# Mutations in a minibinder directed at a Methylobacterium HTH cro/C1-type domain-containing protein

The target is an HTH cro/C1-type domain-containing protein from Methylobacterium.

Target sequence: MSAASCISGPSSSPMFTASGNDMRKSGSSDTQGWVIEPQRWVAQWRQIHPVKAAQCVAEAINAPARTVEKWFSGEAKPSLDYVGPILNRYGLAFVVGAMANPVPWLDDLAREERKLKLLAERRAIDEMLAEDFRRASR

Starting binder sequence: DEAEKLIKEIEKDFKEFEENEEEYDIGKLGSKIIKLLLNYFEDEKFRKKIEKFGKKLLKIIRKKIKSQ

The two are predicted to dock like this:
């Protein structure tokens, strides 16, 4: 029990979020609507990939399997470099799902973005089907 | 710094969207806003800017959904 863990927090606030060092959470009771809880991503990933979830995620976002396995075991947190690939593969709603208490506008944004993507995908499928029917009836 | 650079990129992207709504990738803009949020949410100065960007994007998405 050294006092060293108490001395560095304030002076490194801007870099604190970038480096992902949050050892101050030990003994912390702060629950902010902006805080990512990576275990929520793992829970969602297990539902999406019932079998070999860590391997499936590693392939989906092009990350080393051992790196992802450490996320699943709790030995490590995903670095922010992986947020982009995770967002691209699993969507904004998946990322927001890792927040304990997201602010309302963020929840709304995730929900509406998912709706917009689904509508776009349906239109693309409808367009492809219509084109196929036109070619077949020539 | 990195935060200010990203903010300028987001502002530029909103301008480009206003000039040509149909050719702009809204998902890319959302990714930049979320990256800014996750890296800088503890700084109150950036937090308010992030909320402003997010609410603006939300309006754009809602408008686009209505037009479909």
């Amino acid at each position: 029990m050294s006092a060293a863990s108490c001395i560095s927090g304030p002076s490194s606030s801007p870099m604190f979020t970038a480096s992902g060092n949050d050892m101050r959470k030990s003994g912390s009771s702060d629950t902010q609507g902006w805080v990512i809880e990576p275990q929520r991503w793992v829970a969602q990933w297990r539902q999406i990939h019932p079998v070999k979830a860590a391997q499936c995620v590693a392939e989906a976002i092009n990350a080393p399997a051992r790196t992802v396995e450490k996320w699943f075991s709790g030995e490590a947190k995903p670095s922010l470099d992986y947020v982009g690939p995770i967002l691209n593969r699993y969507g904004l709603a998946f990322v927001v799902g890792a927040m304990a208490n997201p602010v309302p506008w963020l929840d709304d944004l995730a929900r509406e973005e998912r709706k917009l993507k689904l509508l776009a995908e349906r239109r693309a499928i409808d367009e492809m089907l219509a084109e196929d029917f036109r070619r077949a009836s020539r | 710094d990195e935060a200010e650079k990203l903010i300028k990129e987001i502002e530029k992207d909103f301008k480009e969207f206003e000039e040509n709504e149909e050719e702009y990738d809204i998902g890319k803009l959302g990714s930049k806003i979320i990256k800014l949020l996750l890296n800088y949410f503890e700084d109150e100065k950036f937090r308010k800017k992030i909320e402003k960007f997010g609410k603006k994007l939300l309006k754009i998405i809602r408008k686009k959904i209505k037009s479909q």

All structures and binding effects described here come from computation rather than measurement.

## 1. Arg62→Lys

Arg62, in the binder's third helix, forms a salt bridge with target Asp108 and lies against Glu112. With lysine in its place, predicted binding is reduced. The mutant cannot be placed on the target with confidence. Since the positive charge is retained, arginine's longer reach and broad guanidinium group may be what suits this acidic patch.

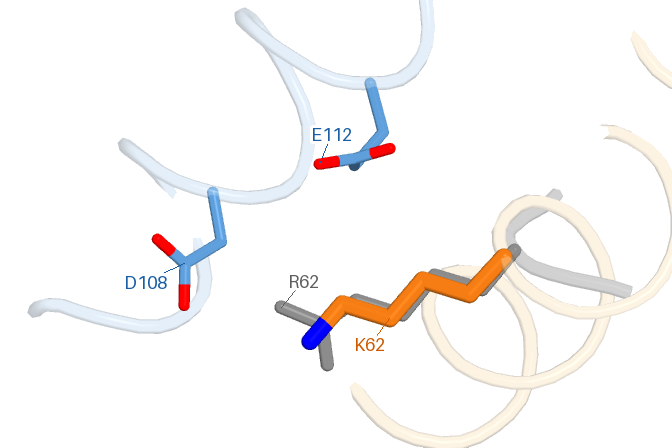
Arg62→Lys beside target Asp108 and Glu112, with the old side chain in gray, the new one in orange and target residues in blue. Throughout, dashed lines are the polar contacts of just the one model drawn; only those that persist from model to model count as bonds in the text.

## 2. Glu42→Ser + Ile65→Gln

Binder loop residue Glu42 has no stable target contact, while Ile65 in helix 3 rests on target Glu112, Lys115 and Leu116. The mutant comes out far behind in the prediction, and no reliable bound arrangement emerges. Replacing a nonpolar contact with a polar amide at position 65 is the likelier cause, although the mutations are not tested separately.

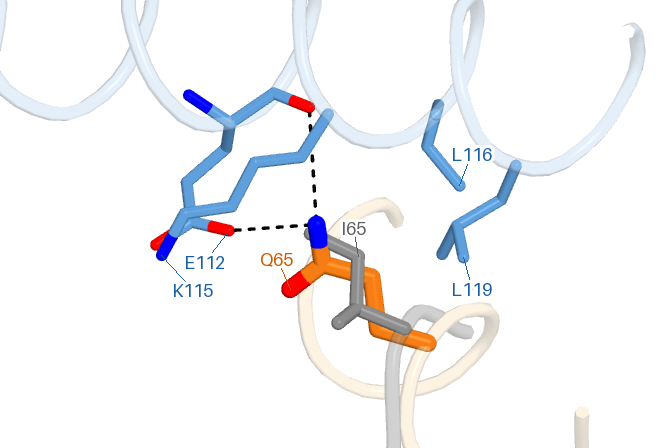
Ile65→Gln near target Glu112, Lys115, Leu116 and Leu119.

## 3. Leu38→Ser + Phe41→Lys

Leu38 in binder helix 2 sits against target Ile36, Leu80 and Val83, and Phe41 in the following loop meets target Trp34. Together these mutations are predicted to diminish binding sharply. The mutant's position on the target is uncertain. A small hydroxyl-bearing residue and a charged one probably cover this hydrophobic surface poorly.

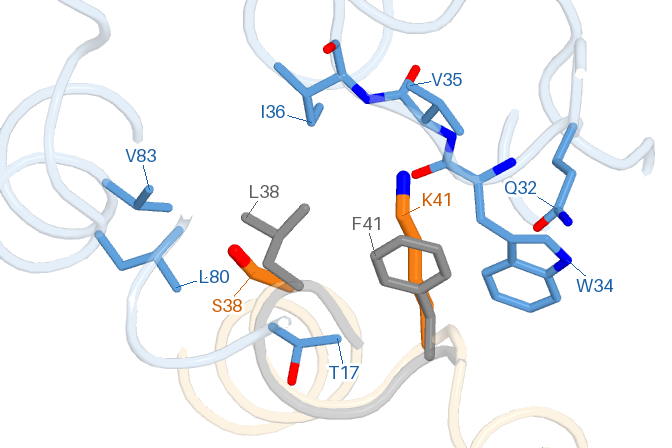
Leu38→Ser + Phe41→Lys, overlaid on the earlier design's pose, near target Trp34, Ile36, Leu80 and Val83.

## 4. Glu51→Asp

Glu51 in binder helix 3 leans on target Trp105. Shortening it by one methylene improves predicted binding, and this mutant becomes the parent sequence.

Asp51 keeps the contact and adds a hydrogen bond to Trp105, plausibly because its carboxylate is better placed for the indole NH. The binder also shifts: its Ser31 hydrogen-bonds to the backbone of target Thr17, its Ile33 reaches Trp105 and its Ile34 reaches Phe16. Binder Lys55 leaves Trp105, and Leu58 and Ile61 leave target Glu112.

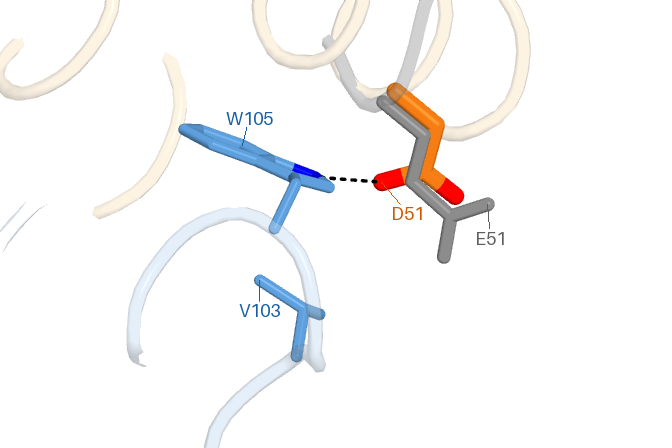
Glu51→Asp beside target Val103 and Trp105, with the old binder overlaid on the new pose.

## 5. Ile7→Met + Gly30→Arg

Ile7 in binder helix 1 makes no consistent target contact, and Gly30 in helix 2 only grazes target Phe16. Predicted binding is reduced relative to the parent sequence. Met7 likewise makes no lasting contact, whereas Arg30 forms a salt bridge with target Glu113. The binder moves, losing the Ser31 hydrogen bond and the contacts of Ile33 and Ile34 with target Trp105 and Phe16. These losses may outweigh the new ion pair.

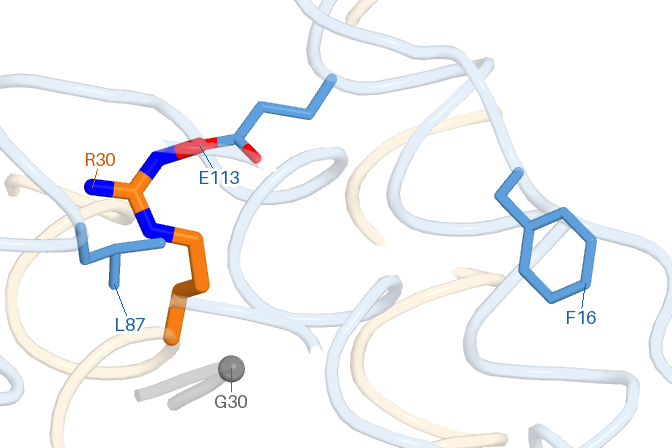
Gly30→Arg near target Phe16, Leu87 and Glu113.

## 6. Ile34→Asn + Ile61→Tyr

Binder Ile34 in helix 2 contacts target Phe16 and Leu92, and Ile61 in helix 3 also touches Phe16. This mutant falls behind in the prediction. In a shifted pose, both new residues hydrogen-bond to target Glu113, with Asn34 against Leu87 and Leu92 and Tyr61 along Leu109, Glu112 and Leu116. Neither retains Phe16, and the binder's Ser31 hydrogen bond disappears. An amide among leucines may be costly, but the effect cannot be assigned to either mutation.

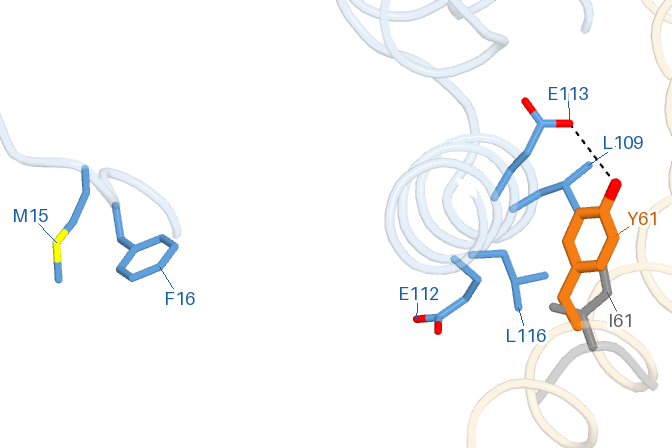
Ile61→Tyr near target Phe16, Leu109, Glu112, Glu113 and Leu116.

## 7. Gly30→Arg

Binder Gly30, which brushes target Phe16, is here mutated alone. The mutation is predicted to diminish binding. Arg30 pairs with target Glu113 and hydrogen-bonds to Asn88, but the binder again shifts and gives up the same Ser31, Ile33 and Ile34 contacts as in mutant 5. Arginine is thus sufficient for the predicted loss, perhaps because its bulk cannot be accommodated with helix 2 close to Phe16.

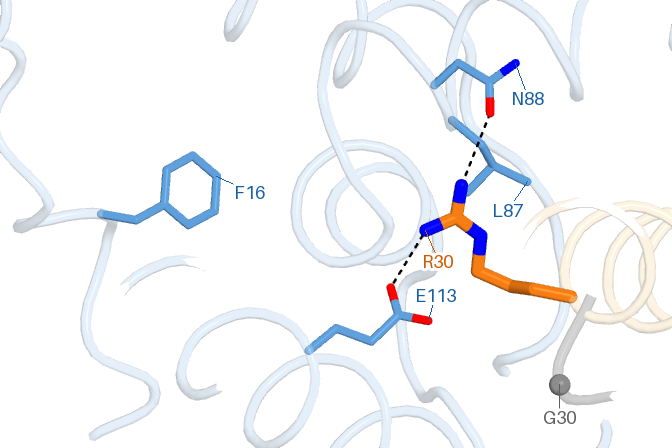
Gly30→Arg near target Phe16, Leu87, Asn88 and Glu113.

## 8. Ser31→Asn

Ser31 in binder helix 2 touches target loop residue Thr17 and hydrogen-bonds to its backbone. With asparagine, predicted binding is reduced. Asn31 preserves that bond, adds another to Thr17 and contacts Phe16, while binder Lys55 regains Trp105. These contacts do not explain the decline.

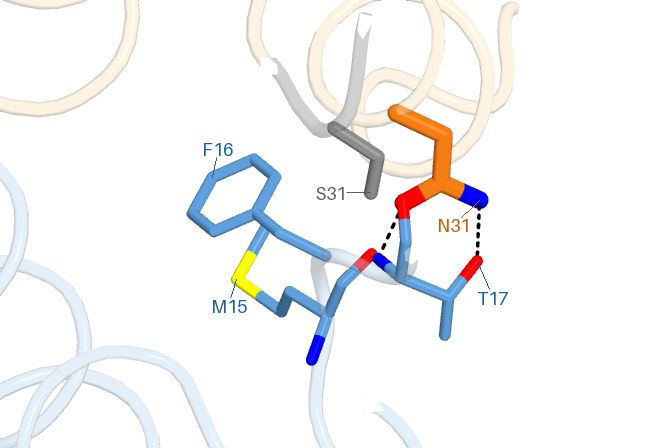
Ser31→Asn beside target Met15, Phe16 and Thr17.

## 9. Gly30→Arg + Ile61→Val

In the parent sequence, Gly30 is just within reach of target Phe16 and Ile61 rests against it. The double mutant comes out behind in the prediction. Arg30 bridges to target Glu113, Val61 lies on Leu109 and Glu112, and the displaced binder loses its Ser31 bond to Thr17 and its Ile34 contact with Phe16. This resembles Gly30→Arg alone, so valine's contribution is unclear.

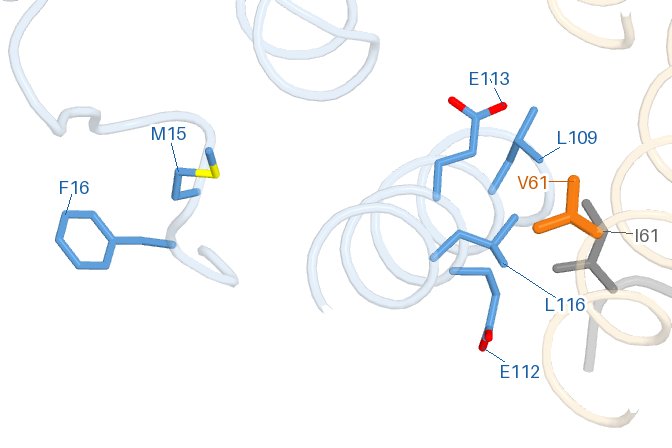
Ile61→Val near target Phe16, Leu109, Glu112 and Leu116.

## 10. Leu37→Phe + Phe41→Tyr

Leu37 in binder helix 2 contacts target Trp105 and Leu106, and loop residue Phe41 contacts target Trp34 and Val35. The pair is predicted to boost binding and is carried forward, with Asp51, as the new parent sequence.

Phe37 spans target Trp34, Trp105 and Leu106, while Tyr41 moves to Val103. The backbone of binder Leu38 gains a hydrogen bond to Trp34, and binder Tyr40 and Lys55 meet Arg24 and Trp105, respectively, although Ile33 loosens from Trp105. A larger aromatic ring plausibly fills the space between the tryptophans better, but neither mutation is isolated.

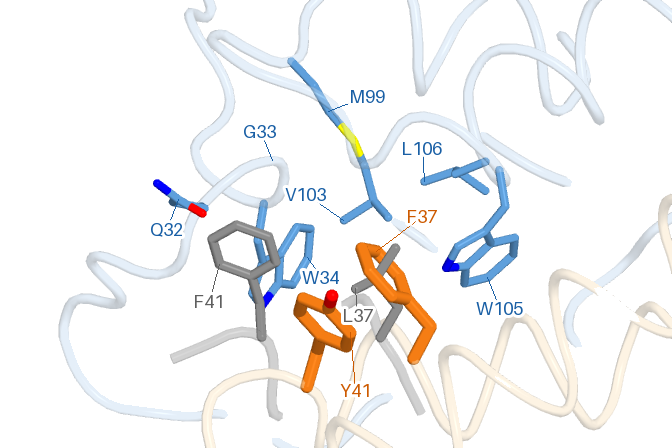
Leu37→Phe + Phe41→Tyr among target Trp34, Met99, Val103, Trp105 and Leu106.

## 11. Asp51→Gln

Binder Asp51 both touches and hydrogen-bonds to target Trp105. Glutamine greatly reduces predicted binding. Gln51 keeps the contact without the bond, and the binder shifts, separating its Ser31 from Thr17 and its Leu38 from Met23 and the Trp34 hydrogen bond. Glutamate also lacks the Trp105 bond, which suggests that aspartate's short reach matters and that charge alone is insufficient.

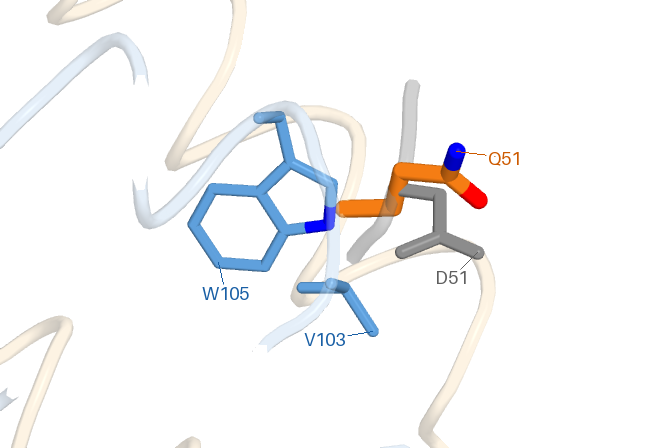
Asp51→Gln beside target Val103 and Trp105.

## 12. Gly30→Arg

Gly30 still makes only glancing contact with target Phe16 in the parent sequence containing Phe37 and Tyr41. The arginine mutant trails that sequence in the prediction. Arg30 lies on target Leu87 and pairs with Glu113, but the pose changes, costing binder Ser31 its bond to Thr17 and binder Leu38 its Met23 contact and Trp34 bond. The salt bridge appears incompatible with the parent's grip on the target loops.

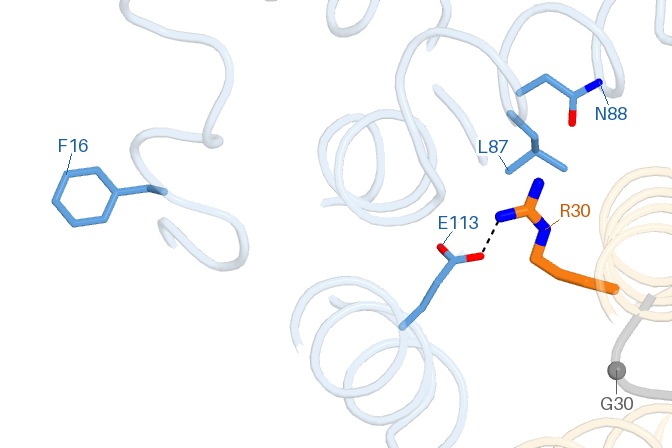
Gly30→Arg near target Phe16, Leu87, Asn88 and Glu113.

## 13. Ile26→Tyr + Ile61→Val

Ile26 in binder helix 2 skims target Met15 and Phe16, and Ile61 now sits on target Glu112 and Leu116. Predicted binding is reduced by the two mutations. Tyr26 settles against Met15, while Val61 contacts Leu109 and Glu112 but no longer Leu116. The shorter side chain may cover the target helix less well, though a penalty from tyrosine cannot be excluded.

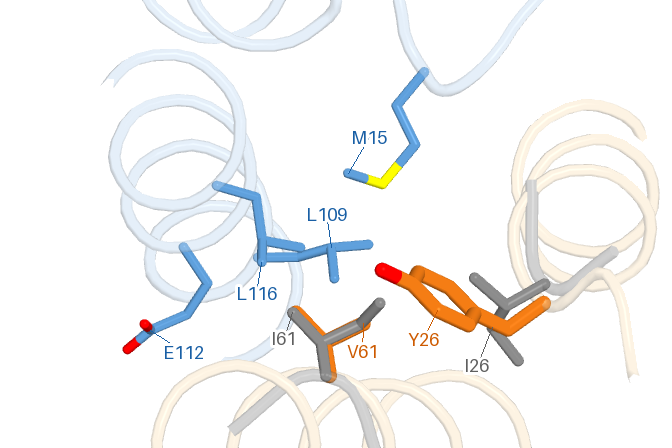
Ile26→Tyr + Ile61→Val near target Met15, Leu109, Glu112 and Leu116.

## 14. Ile33→Leu

Ile33 in binder helix 2 has only marginal contact with target Trp105. Its isomer leucine is predicted to diminish binding. Leu33 and binder Ile50 both engage Trp105, and binder Ser31 closes on Thr17, yet the hydrogen bond from the Leu38 backbone to target Trp34 is lost. Tighter packing at one tryptophan may disturb the fit at the other.

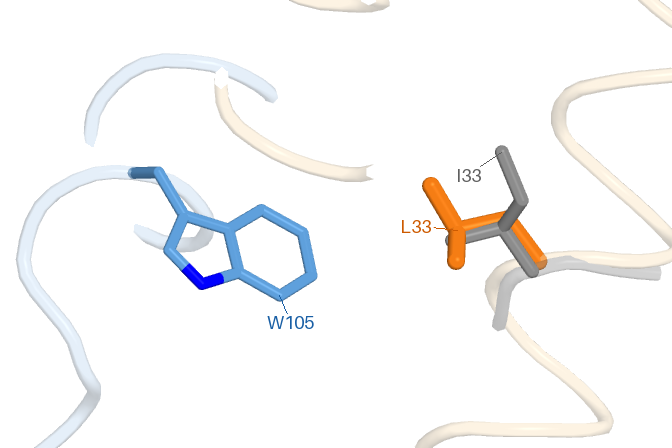
Ile33→Leu beside target Trp105.

## 15. Gly30→Arg + Gln68→Asn

Binder Gly30 grazes target Phe16, while the C-terminal Gln68 lies on target Leu119 and hydrogen-bonds to Arg123. The prediction puts this mutant behind the parent sequence. Asn68 keeps the Arg123 bond but loses Leu119. Arg30 pairs with target Glu113 and bonds to the Leu87 backbone, with the same Ser31 and Leu38 losses as in mutant 12. The arginine-associated shift could account for the result by itself.

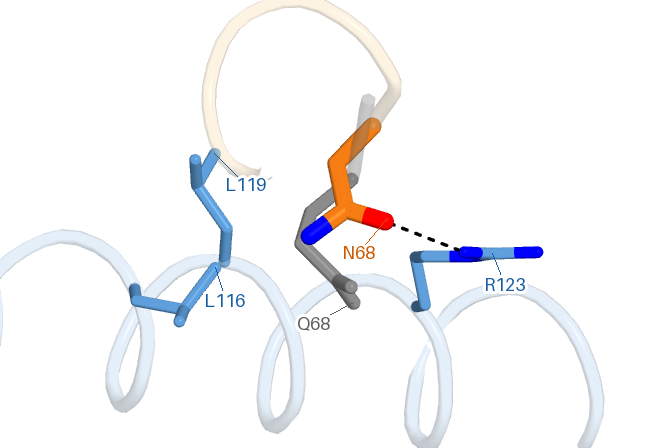
Gln68→Asn near target Leu116, Leu119 and Arg123, with the old binder overlaid on the new pose.

## 16. Tyr40→Phe

Tyr40 in binder helix 2 rests against target Arg24 and hydrogen-bonds to it. Predicted binding is essentially unchanged by the mutation, and the parent sequence is retained. Phe40 keeps the contact without the bond, suggesting that the hydroxyl adds little once a ring lies against the arginine.

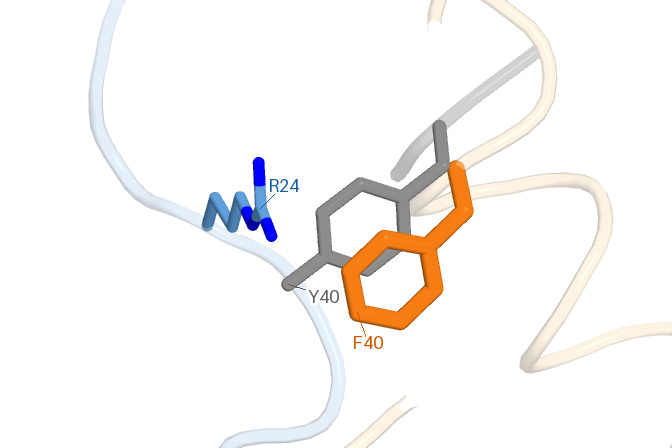
Tyr40→Phe beside target Arg24.

## 17. Ile33→Leu + Gln68→Asn

Binder Ile33 lightly touches target Trp105, and Gln68 engages target Leu119 and Arg123. In combination, the mutations reduce predicted binding. Leu33 again meets Trp105 as the binder's Leu38 backbone loses its bond to Trp34, and binder Asn39 leaves target Arg24. Asn68 only brushes Leu116, Leu119 and Arg123. It may be too short, but Ile33→Leu is already unfavorable alone.

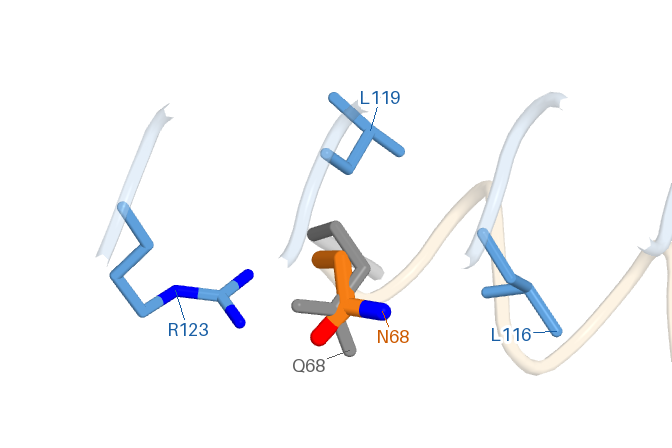
Gln68→Asn near target Leu116, Leu119 and Arg123.

## 18. Ile34→Tyr + Ile50→Tyr

Binder Ile34 sits against target Phe16 and Leu92, and Ile50 in helix 3 lies at the edge of target Trp105. The mutant comes out well behind in the prediction, by a large margin. No dependable complex is obtained, so new contacts cannot be assigned. Either bulky ring could crowd the interface.

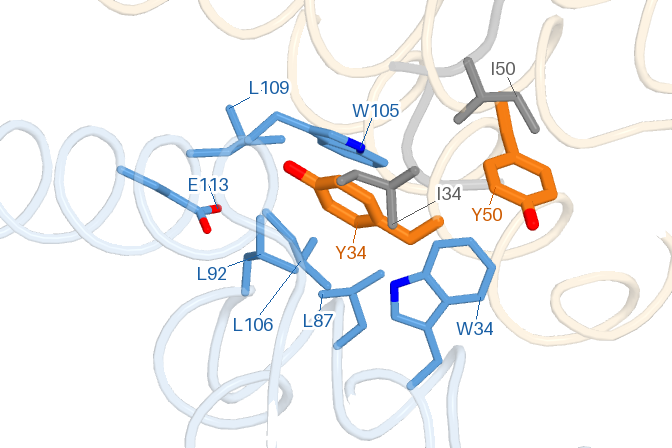
Ile34→Tyr + Ile50→Tyr near target Trp34, Leu87, Leu92, Trp105 and Leu109.

## Final design

The best design is mutant 10, which carries Leu37→Phe + Phe41→Tyr + Glu51→Asp. Its predicted binding is greatly improved over the starting sequence, and its interface is modelled with confidence.

Final binder sequence: DEAEKLIKEIEKDFKEFEENEEEYDIGKLGSKIIKLFLNYYEDEKFRKKIDKFGKKLLKIIRKKIKSQ

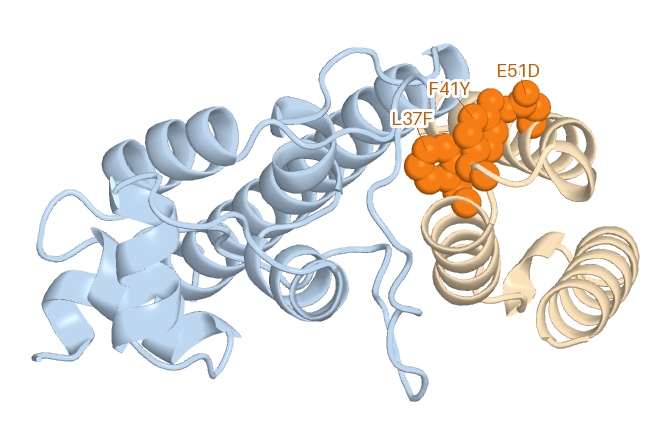
The final complex, with the target in pale blue, the binder in pale orange and side chains that differ from the start as orange spheres.

## What the predictions favor

The predictions favor a hydrophobic center on binder helix 2: Ile34 against target Phe16 and Leu92, Phe37 across Trp34, Trp105 and Leu106, and Leu38 against Met23, Trp34 and Val83. Phe37 is supported only together with Tyr41, which covers target Val103. Around this center, they prefer a short carboxylate at binder position 51 for target Trp105, serine at 31 for the Thr17 backbone, glycine over arginine at 30 and isoleucine over leucine at 33. Either aromatic ring tested at 40 suits target Arg24.

On binder helix 3, arginine is favored over lysine at 62, facing target Asp108 and Glu112. Nonpolar Leu57, Leu58, Ile61 and Ile65 line the target helix around Leu109 and Leu116, although the first two are never mutated and the others only in pairs with changes elsewhere.

The predictions argue against longer side chains at 51 and, on the evidence of double mutants, against polar residues at 34, 38 or 65, lysine at 41 and paired tyrosines at 34 and 50. They also disfavor new bonds to target Glu113 that come at the expense of the binder's contacts with the loop residues Phe16, Thr17, Met23 and Trp34.